The target was the immunity protein Imm1 from Actinopolyspora, or possibly one domain of it. Its site combined strands and loops, with exposed aromatic side chains among charged, mostly acidic ones.

Target sequence: MILNAVIHGTYHYGESPQQVEALINKVLYDLDPGTPWEAMAPGEDAYFSFATARHDADTFDWWPDNYLQIATNPRTGFGALTWTHTEERQVADSLYGHRWVSVNPRPPRDPAVIGDPGYPRWFHPAYTIPLDHVEAAIREFCRRGTGERPECILWSSDGDDLGRLYVDAHQYRAMLRNAA

Starting binder, a 94-residue miniprotein: MESEFNEAFKRGIQRIIRKLKYRADDPESKELIEELEEAVEREDEEKIIEVLAKFAKQLGPGIFHEIFLYLLSYSPYDFKYWKRFFKRVKKAAK

Here is the predicted structure of the unmutated complex.
Amino acid sequence: MILNAVIHGTYHYGESPQQVEALINKVLYDLDPGTPWEAMAPGEDAYFSFATARHDADTFDWWPDNYLQIATNPRTGFGALTWTHTEERQVADSLYGHRWVSVNPRPPRDPAVIGDPGYPRWFHPAYTIPLDHVEAAIREFCRRGTGERPECILWSSDGDDLGRLYVDAHQYRAMLRNAA
Amino acid sequence: MESEFNEAFKRGIQRIIRKLKYRADDPESKELIEELEEAVEREDEEKIIEVLAKFAKQLGPGIFHEIFLYLLSYSPYDFKYWKRFFKRVKKAAK
């Protein structure tokens, strides 16, 4: 199994343990592309998936069955994860949607984790977790190499509910003022 | 299919436009974004594909891969539609 990563709109591959380790460290600490979004979007997201081959847009066989979205802000020490499966069949008695999100039972006040940088929108603080927990989940995902959802953190099916998942700049600033 | 997915398609393309504005702000890209916005307003799918194909050539495949994964996670129930749509964009970009 090969780690296929999309970071800043470019393809990266983890075929060796050293390559996987480098990609893990990059998404934890070095997602910020610098300019011109440096001041407005102090982090970006990345996508991890596992496949038997290297995938790119030219083959159109790169839509993985499962993938992990990773968003981090090392300046605040928080991040967020979503896990998505593209299987058409769902368990009938499950509350599971197609998209799962990390959940924090004790939301931080100002994690500042960008989840939708083009908008931009931030993850609601309830879905942001300490960077140590983000790291543990990413390392579990990469160690198993199957695309399965990591089990070492808490997850919610709220990932399909974008109204709960994200807040825009006005909402975020209002939340910071009201929490004081 | 067309009537059932018109609003979902429009919302998906509007999300694509926001991502493109985030990744590309040069004068040529801004002109293409205006063409894309106009095509969306008219629901001109063929023009939307044409403009997206120009973007794929200009910006490279990584940006569209990122957008594609975003759309899959955002609207997983529409993933077959988006997979087929992006194959059409790739064909037009050749």
């Amino acid at each position: 199994m090969i780690l296929n990563a999309v970071i800043h709109g470019t393809y990266h591959y983890g075929e060796s343990p050293q390559q996987v380790e480098a990609l893990i460290n990059k998404v934890l600490y070095d997602l910020d592309p610098g300019t011109p979004w440096e001041a407005m979007a102090p982090g970006e997201d990345a996508y991890f998936s596992f496949a038997t081959a290297r995938h790119d847009a030219d083959t159109f066989d790169w839509w993985p069955d499962n993938y992990l979205q990773i968003a981090t802000n090392p300046r605040t020490g928080f991040g967020a994860l979503t896990w998505t499966h593209t299987e058409e069949r769902q368990v009938a008695d499950s509350l599971y949607g197609h998209r799962w999100v990390s959940v924090n039972p004790r939301p931080p006040r100002d994690p500042a984790v960008i989840g939708d940088p083009g908008y931009p929108r931030w993850f609601h603080p309830a879905y942001t977790i300490p960077l140590d927990h983000v790291e543990a989940a990413i390392r579990e995902f990469c160690r198993r190499g199957t695309g399965e959802r990591p089990e070492c953190i808490l997850w919610s099916s709220d990932g399909d509910d974008l109204g709960r998942l994200y807040v825009d700049a006005h909402q975020y600033r209002a939340m910071l003022r009201n929490a004081a | 299919m067309e009537s059932e997915f018109n609003e979902a398609f429009k919302r998906g393309i509007q999300r694509i436009i926001r991502k493109l504005k985030y990744r590309a702000d040069d004068p040529e890209s801004k002109e293409l974004i205006e063409e894309l916005e106009e095509a969306v307003e008219r629901e001109d799918e063929e023009k939307i594909i044409e403009v997206l194909a120009k973007f794929a050539k200009q910006l490279g495949p990584g940006i569209f891969h990122e957008i594609f994964l975003y759309l899959l996670s955002y609207s997983p129930y529409d993933f077959k539609y988006w997979k087929r749509f992006f194959k059409r964009v790739k064909k037009a970009a050749k």

The binder's fourth helix lay across target Gly9, Tyr11, Tyr47 and Tyr67. Its first helix reached target Glu44 and Tyr119, and its fifth met target Phe60 and Trp63. Each candidate was made from the best design so far, the incumbent, and compared with it. All structures, and all gains or losses in binding, were computed rather than measured.

## Candidate 1

E66L/K80Y replaced two charged binder residues. Glu66 had rested against target Val6 and Gly9, near the like charges of target Glu44 and Asp45, while Lys80 had formed a salt bridge with target Glu88. The predicted effect was negative. No reliable pose emerged, so the cause remained uncertain, but relieving an apparent repulsion had not been enough to improve the pair.

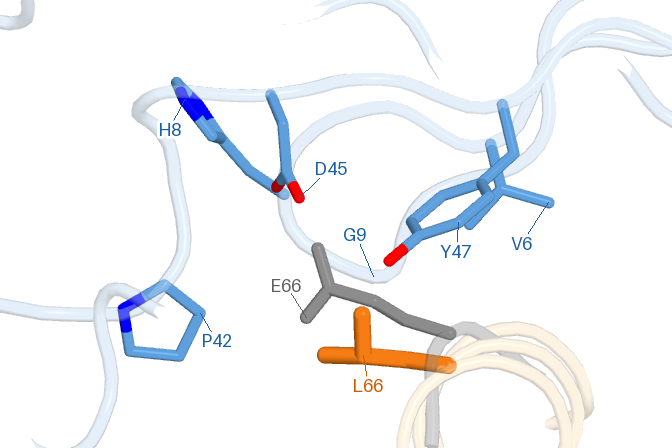
E66L near target Val6, Gly9 and Asp45, with the old side chain gray, the new one orange and target residues blue. Only one of the repeated predictions is pictured each time, with dashes for its possible hydrogen bonds; the text counts only contacts that most of the models share.

## Candidate 2

Y70R/S73H/F86I altered binder Tyr70, hydrogen-bonded to target Asp116; Ser73, beside target Arg99; and Phe86, against target Phe60. The candidate was inferior by the score. Its placement could not be modelled with confidence, and no single edit could be blamed.

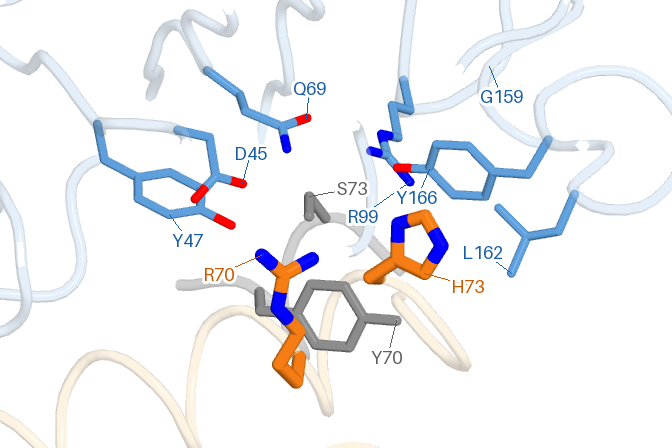
S73H and Y70R, overlaid on the earlier pose, near target Asp45, Tyr47 and Arg99.

## Candidate 3

In L69F/Y77K, binder Leu69 had nestled among target Tyr47, Pro64 and Tyr67, and binder Tyr77 had touched target His98. The pair was computed to be favorable and became the incumbent. Phe69 kept the same packing partners, whereas Lys77 only grazed the histidine. The larger ring probably suited this aromatic patch, although neither edit was tested alone.

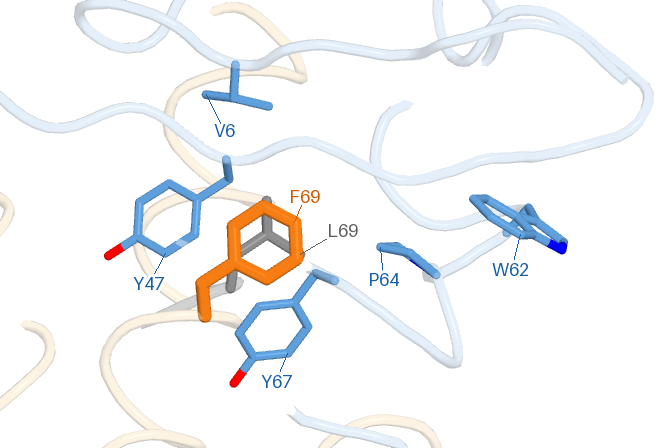
L69F among target Tyr47, Pro64 and Tyr67.

## Candidate 4

H65W/K77Y/F79S enlarged binder His65, which had hydrogen-bonded to target Tyr11 and the backbone of target Thr59 and Trp62. It also restored tyrosine at the lightly engaged position 77 and removed binder Phe79 from target Thr86. The combination was predicted to be severely damaging, with no dependable pose. Tryptophan may have been too bulky for the histidine's enclosed position.

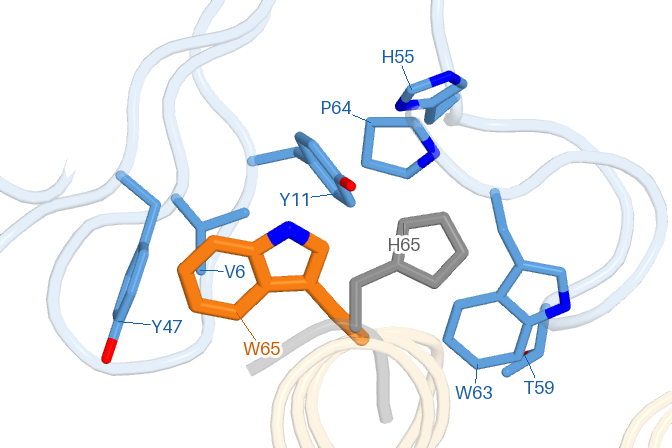
H65W, overlaid on the earlier pose, near target Tyr11, His55 and Trp63.

## Candidate 5

I63V/H65D/F79A changed the same histidine and phenylalanine, together with binder Ile63, whose backbone bonded to target Gly9. These edits were predicted to be tolerated, but brought no clear gain and were not kept. Val63 preserved the backbone bond, Asp65 hydrogen-bonded to target Tyr11 and His55, and Ala79 still reached target Thr86. Neither original ring seemed essential in this pose.

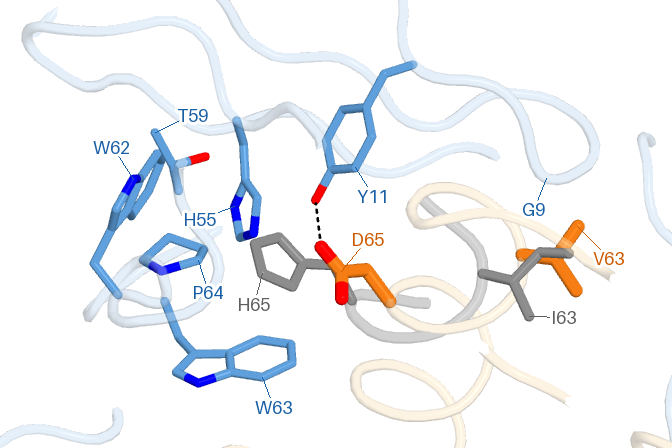
H65D and I63V near target Gly9, Tyr11 and His55.

## Candidate 6

I63V/H65A/S73D again shortened the binder residues facing target Gly9 and Tyr11, and replaced Ser73, which had only brushed target Arg99 and Leu162. The candidate was predicted to bind more tightly, and all three edits were carried forward. Val63 and Ala65 retained those partners, while Asp73 formed a salt bridge with target Arg99 and hydrogen bonds with target Tyr47 and Tyr67. The new charge pair was the likeliest benefit, though alanine may also have helped.

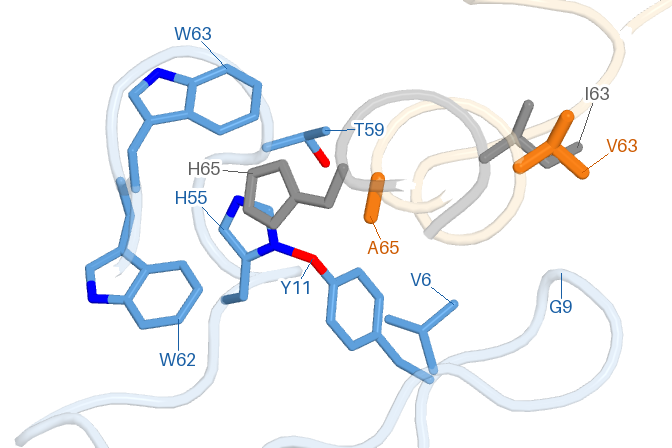
H65A and I63V near target Gly9, Tyr11 and Trp62.

## Candidate 7

R23Q/K87N neutralized binder Arg23, which had touched target His8 and paired with target Glu44, and binder Lys87, marginally in contact with target Asp61. By the score, the result was inferior. Gln23 made no lasting contact, and Asn87 merely skimmed target Trp63. Losing the arginine's salt bridge was a plausible cause.

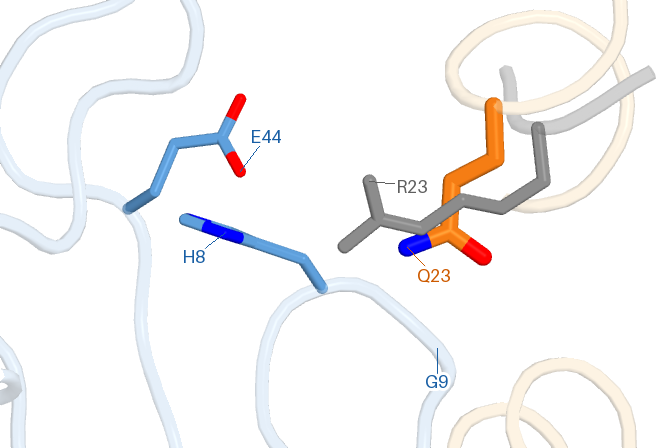
R23Q near target His8, Gly9 and Glu44.

## Candidate 8

E66S/F86E/K94R changed binder Glu66, by then hydrogen-bonded to the backbone of target Gly9; Phe86, on target Phe60; and Lys94, which had no steady partner. The predicted effect was strongly negative. Without a trustworthy pose, the contributions could not be separated, although Glu66 had now been replaced in two unfavorable candidates.

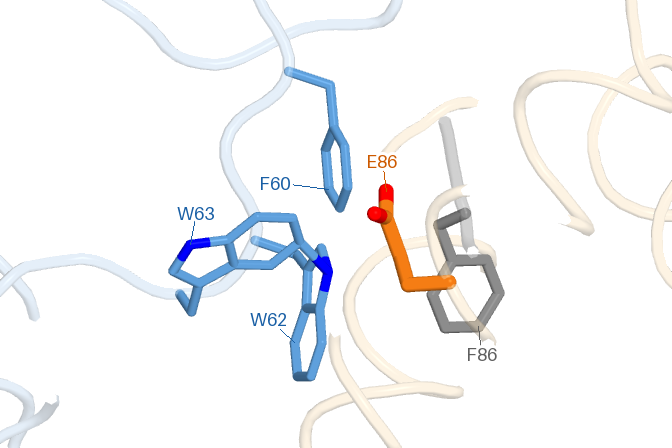
F86E near target Phe60, Trp62 and Trp63.

## Candidate 9

A56Q/Y70K/F86E replaced binder Ala56 and Phe86, both against target Phe60, and binder Tyr70, bonded to target Asp116. The set was predicted to be advantageous and became the incumbent.

The pose shifted. Lys70 formed a salt bridge with target Asp45 and hydrogen bonds with target Tyr47 and the Gly115 backbone. Gln56 and Glu86 both hydrogen-bonded to target Trp62, and the unedited binder Lys19 paired with target Asp116. Better charge matching may have contributed, though Arg70 had not rescued candidate 2. F86E was evidently acceptable in this company, directing suspicion in candidate 8 toward E66S.

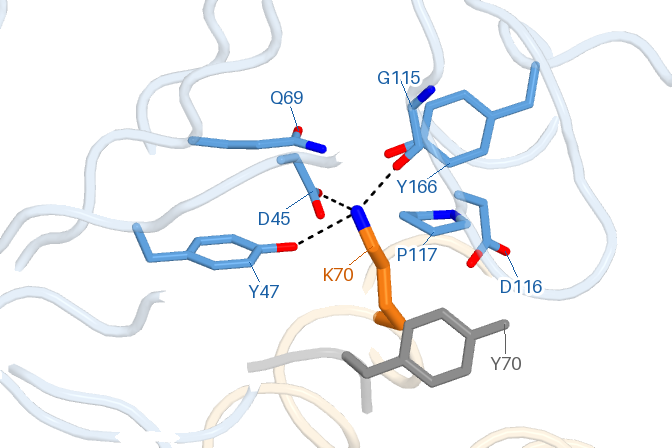
Y70K near target Asp45, Tyr47, Gly115 and Asp116.

## Candidate 10

F64Y/D73M altered binder Phe64, packed against target Phe60 and Trp62, and binder Asp73, now bonded to target Arg99, Gly163 and Tyr166. The pair was computed to be highly unfavorable. Tyr64 lost steady contact, and Met73 lay against the arginine without compensating its charge. Either loss could have mattered.

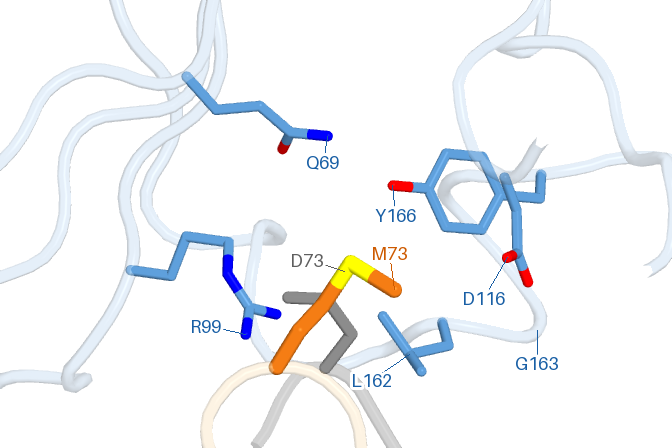
D73M near target Arg99, Asp116 and Tyr166.

## Candidate 11

R11E/K19Q/L72I changed binder Arg11, which lacked a stable partner; Lys19, paired with target Asp116; and Leu72, against target Trp63 and Leu95. Predicted binding was essentially unchanged, and the incumbent stayed. Glu11 remained unengaged, Gln19 gave up the salt bridge, and Ile72 packed against target Trp63 and Thr84. That salt bridge therefore appeared dispensable.

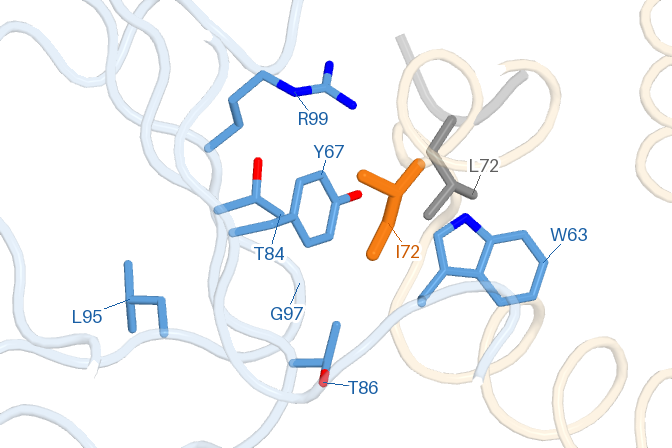
L72I near target Trp63, Thr84 and Leu95.

## Candidate 12

E7S/D25T/E66S replaced three binder acids, of which only Glu66 had a steady contact, its bond to target Gly9. The candidate was predicted to bind much more weakly. Ser66 lost that bond, and the other two positions stayed out of contact. Serine was probably too short to replace the glutamate, although indirect effects of the other edits remained possible.

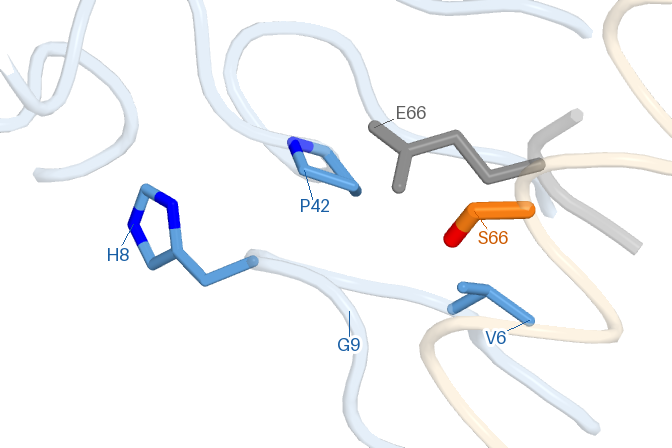
E66S near target Val6, His8 and Gly9.

## Candidate 13

A8S/E66S/F79A combined the same glutamate edit with changes to binder Ala8, which had no regular contact, and Phe79, now surrounded by target Trp63, Thr86, Val91 and Leu95. It was far inferior by the score. Ser66 again missed the Gly9 bond, and neither Ser8 nor Ala79 engaged the target. Alanine had been tolerated at 79 before the pose shifted; it may now have cost more, but E66S confounded the comparison.

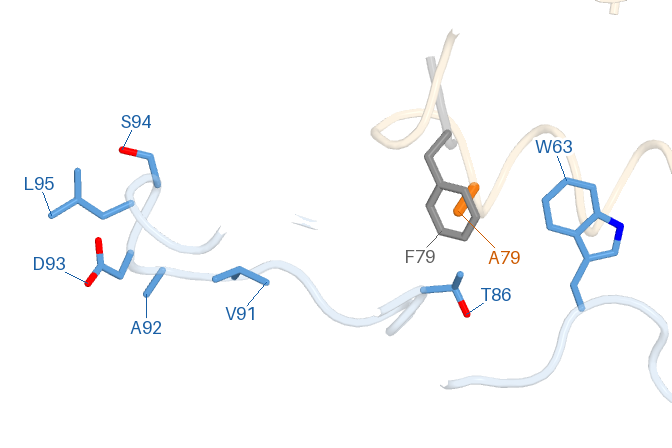
F79A near target Trp63, Thr86, Val91 and Leu95.

## Candidate 14

E66Y/Y74F/K77E changed binder Glu66 at target Gly9, Tyr74 bonded to target Asp116, and Lys77 resting on target Tyr96. The edits were computed to be very unfavorable. The binder shifted, with Tyr66 bonding to target Asp45, Phe74 touching target Leu162 and Glu77 scarcely reaching target Leu95. These contacts apparently did not make up for the lost hydrogen bonds.

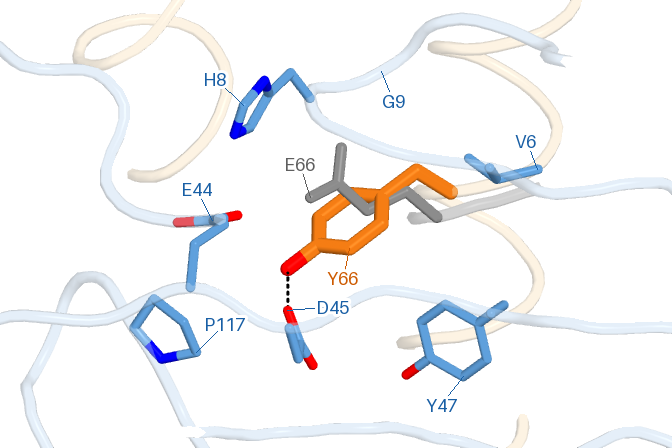
E66Y near target Gly9, Asp45 and Tyr47.

## Candidate 15

K19Q/Y22K again replaced the binder lysine paired with target Asp116, along with binder Tyr22, which had bonded to target Glu44 and covered target Pro117 and Gly118. The predicted effect was negative. Gln19 hydrogen-bonded to target Asp116, and Lys22 stayed on the Pro117 loop but lost the Glu44 bond. Since K19Q had been tolerated earlier, Y22K was the likelier cause.

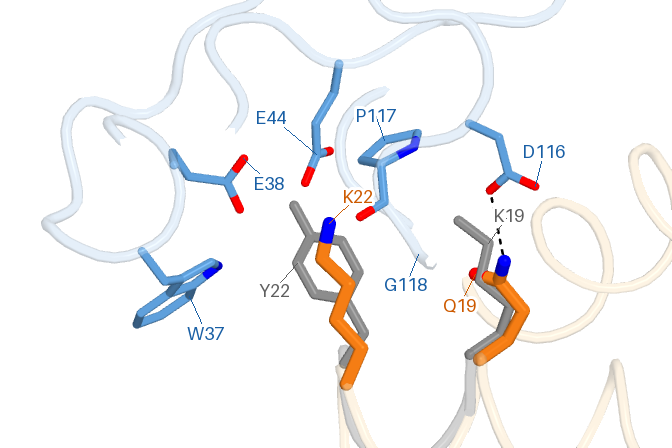
Y22K and K19Q near target Glu44, Asp116 and Pro117.

## Candidate 16

R23Y/K80P/E86K replaced binder Arg23, paired with target Glu44; Lys80, whose backbone bonded to target Asp93; and Glu86, against target Trp62 and Trp63 near Asp61. The set was predicted to be heavily damaging. The pose moved, Tyr23 lost the salt bridge, and Pro80 disengaged, while Lys86 bonded to the backbone of target Phe60 and Trp62. Proline, which lacks an amide hydrogen, may also have disturbed the fifth helix.

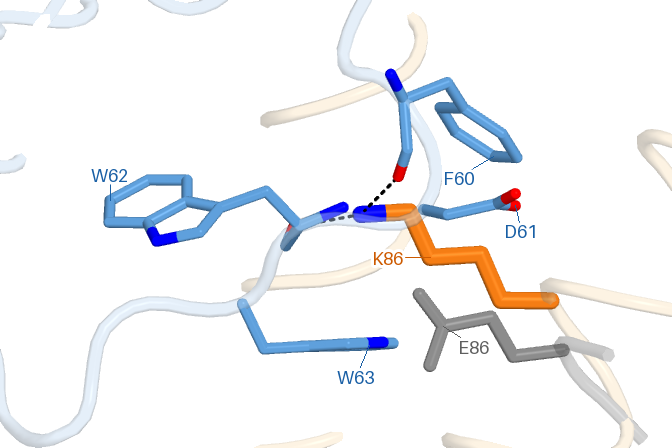
E86K near target Phe60, Asp61, Trp62 and Trp63.

## The final design

Candidate 9 was the best overall, carrying A56Q/I63V/H65A/L69F/Y70K/S73D/Y77K/F86E. It was far superior to the start by the score, and its interface was predicted with confidence.

Final sequence: MESEFNEAFKRGIQRIIRKLKYRADDPESKELIEELEEAVEREDEEKIIEVLAKFQKQLGPGVFAEIFFKLLDYSPKDFKYWKRFEKRVKKAAK

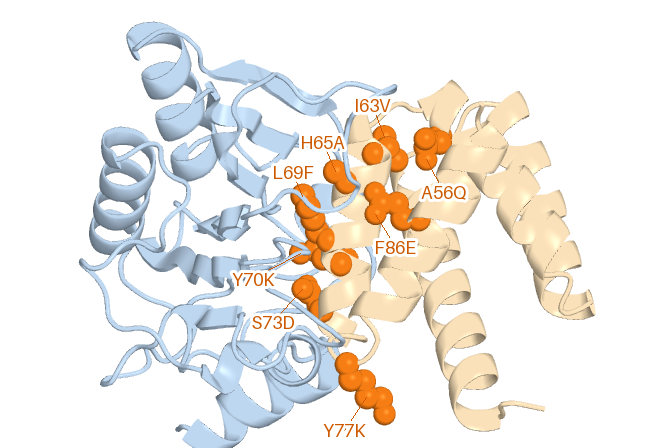
The final complex, with the target pale blue, the binder pale orange and side chains differing from the start as orange spheres.

## What the predictions favored

Because edits came in groups, these preferences were inferences. The predictions favored a fourth helix with a small residue at 65 against target Tyr11, phenylalanine at 69 among target Tyr47, Pro64 and Tyr67, lysine at 70 toward target Asp45, and aspartate at 73 toward target Arg99. Glutamate at 66, bonded to target Gly9, was favored despite its acidic neighbors: every candidate that replaced it fared worse.

On the flanks, they favored binder Tyr22 and Arg23 at target Glu44, Phe64 and Phe79 on the target's aromatic and aliphatic patches, and hydrogen-bonding residues at 56 and 86 beside target Trp62. Binder positions 11, 19, 63 and 72 accepted the substitutions tried. The predictions argued against tryptophan at 65, proline at 80, and removing the charge at 23, 66 or 73.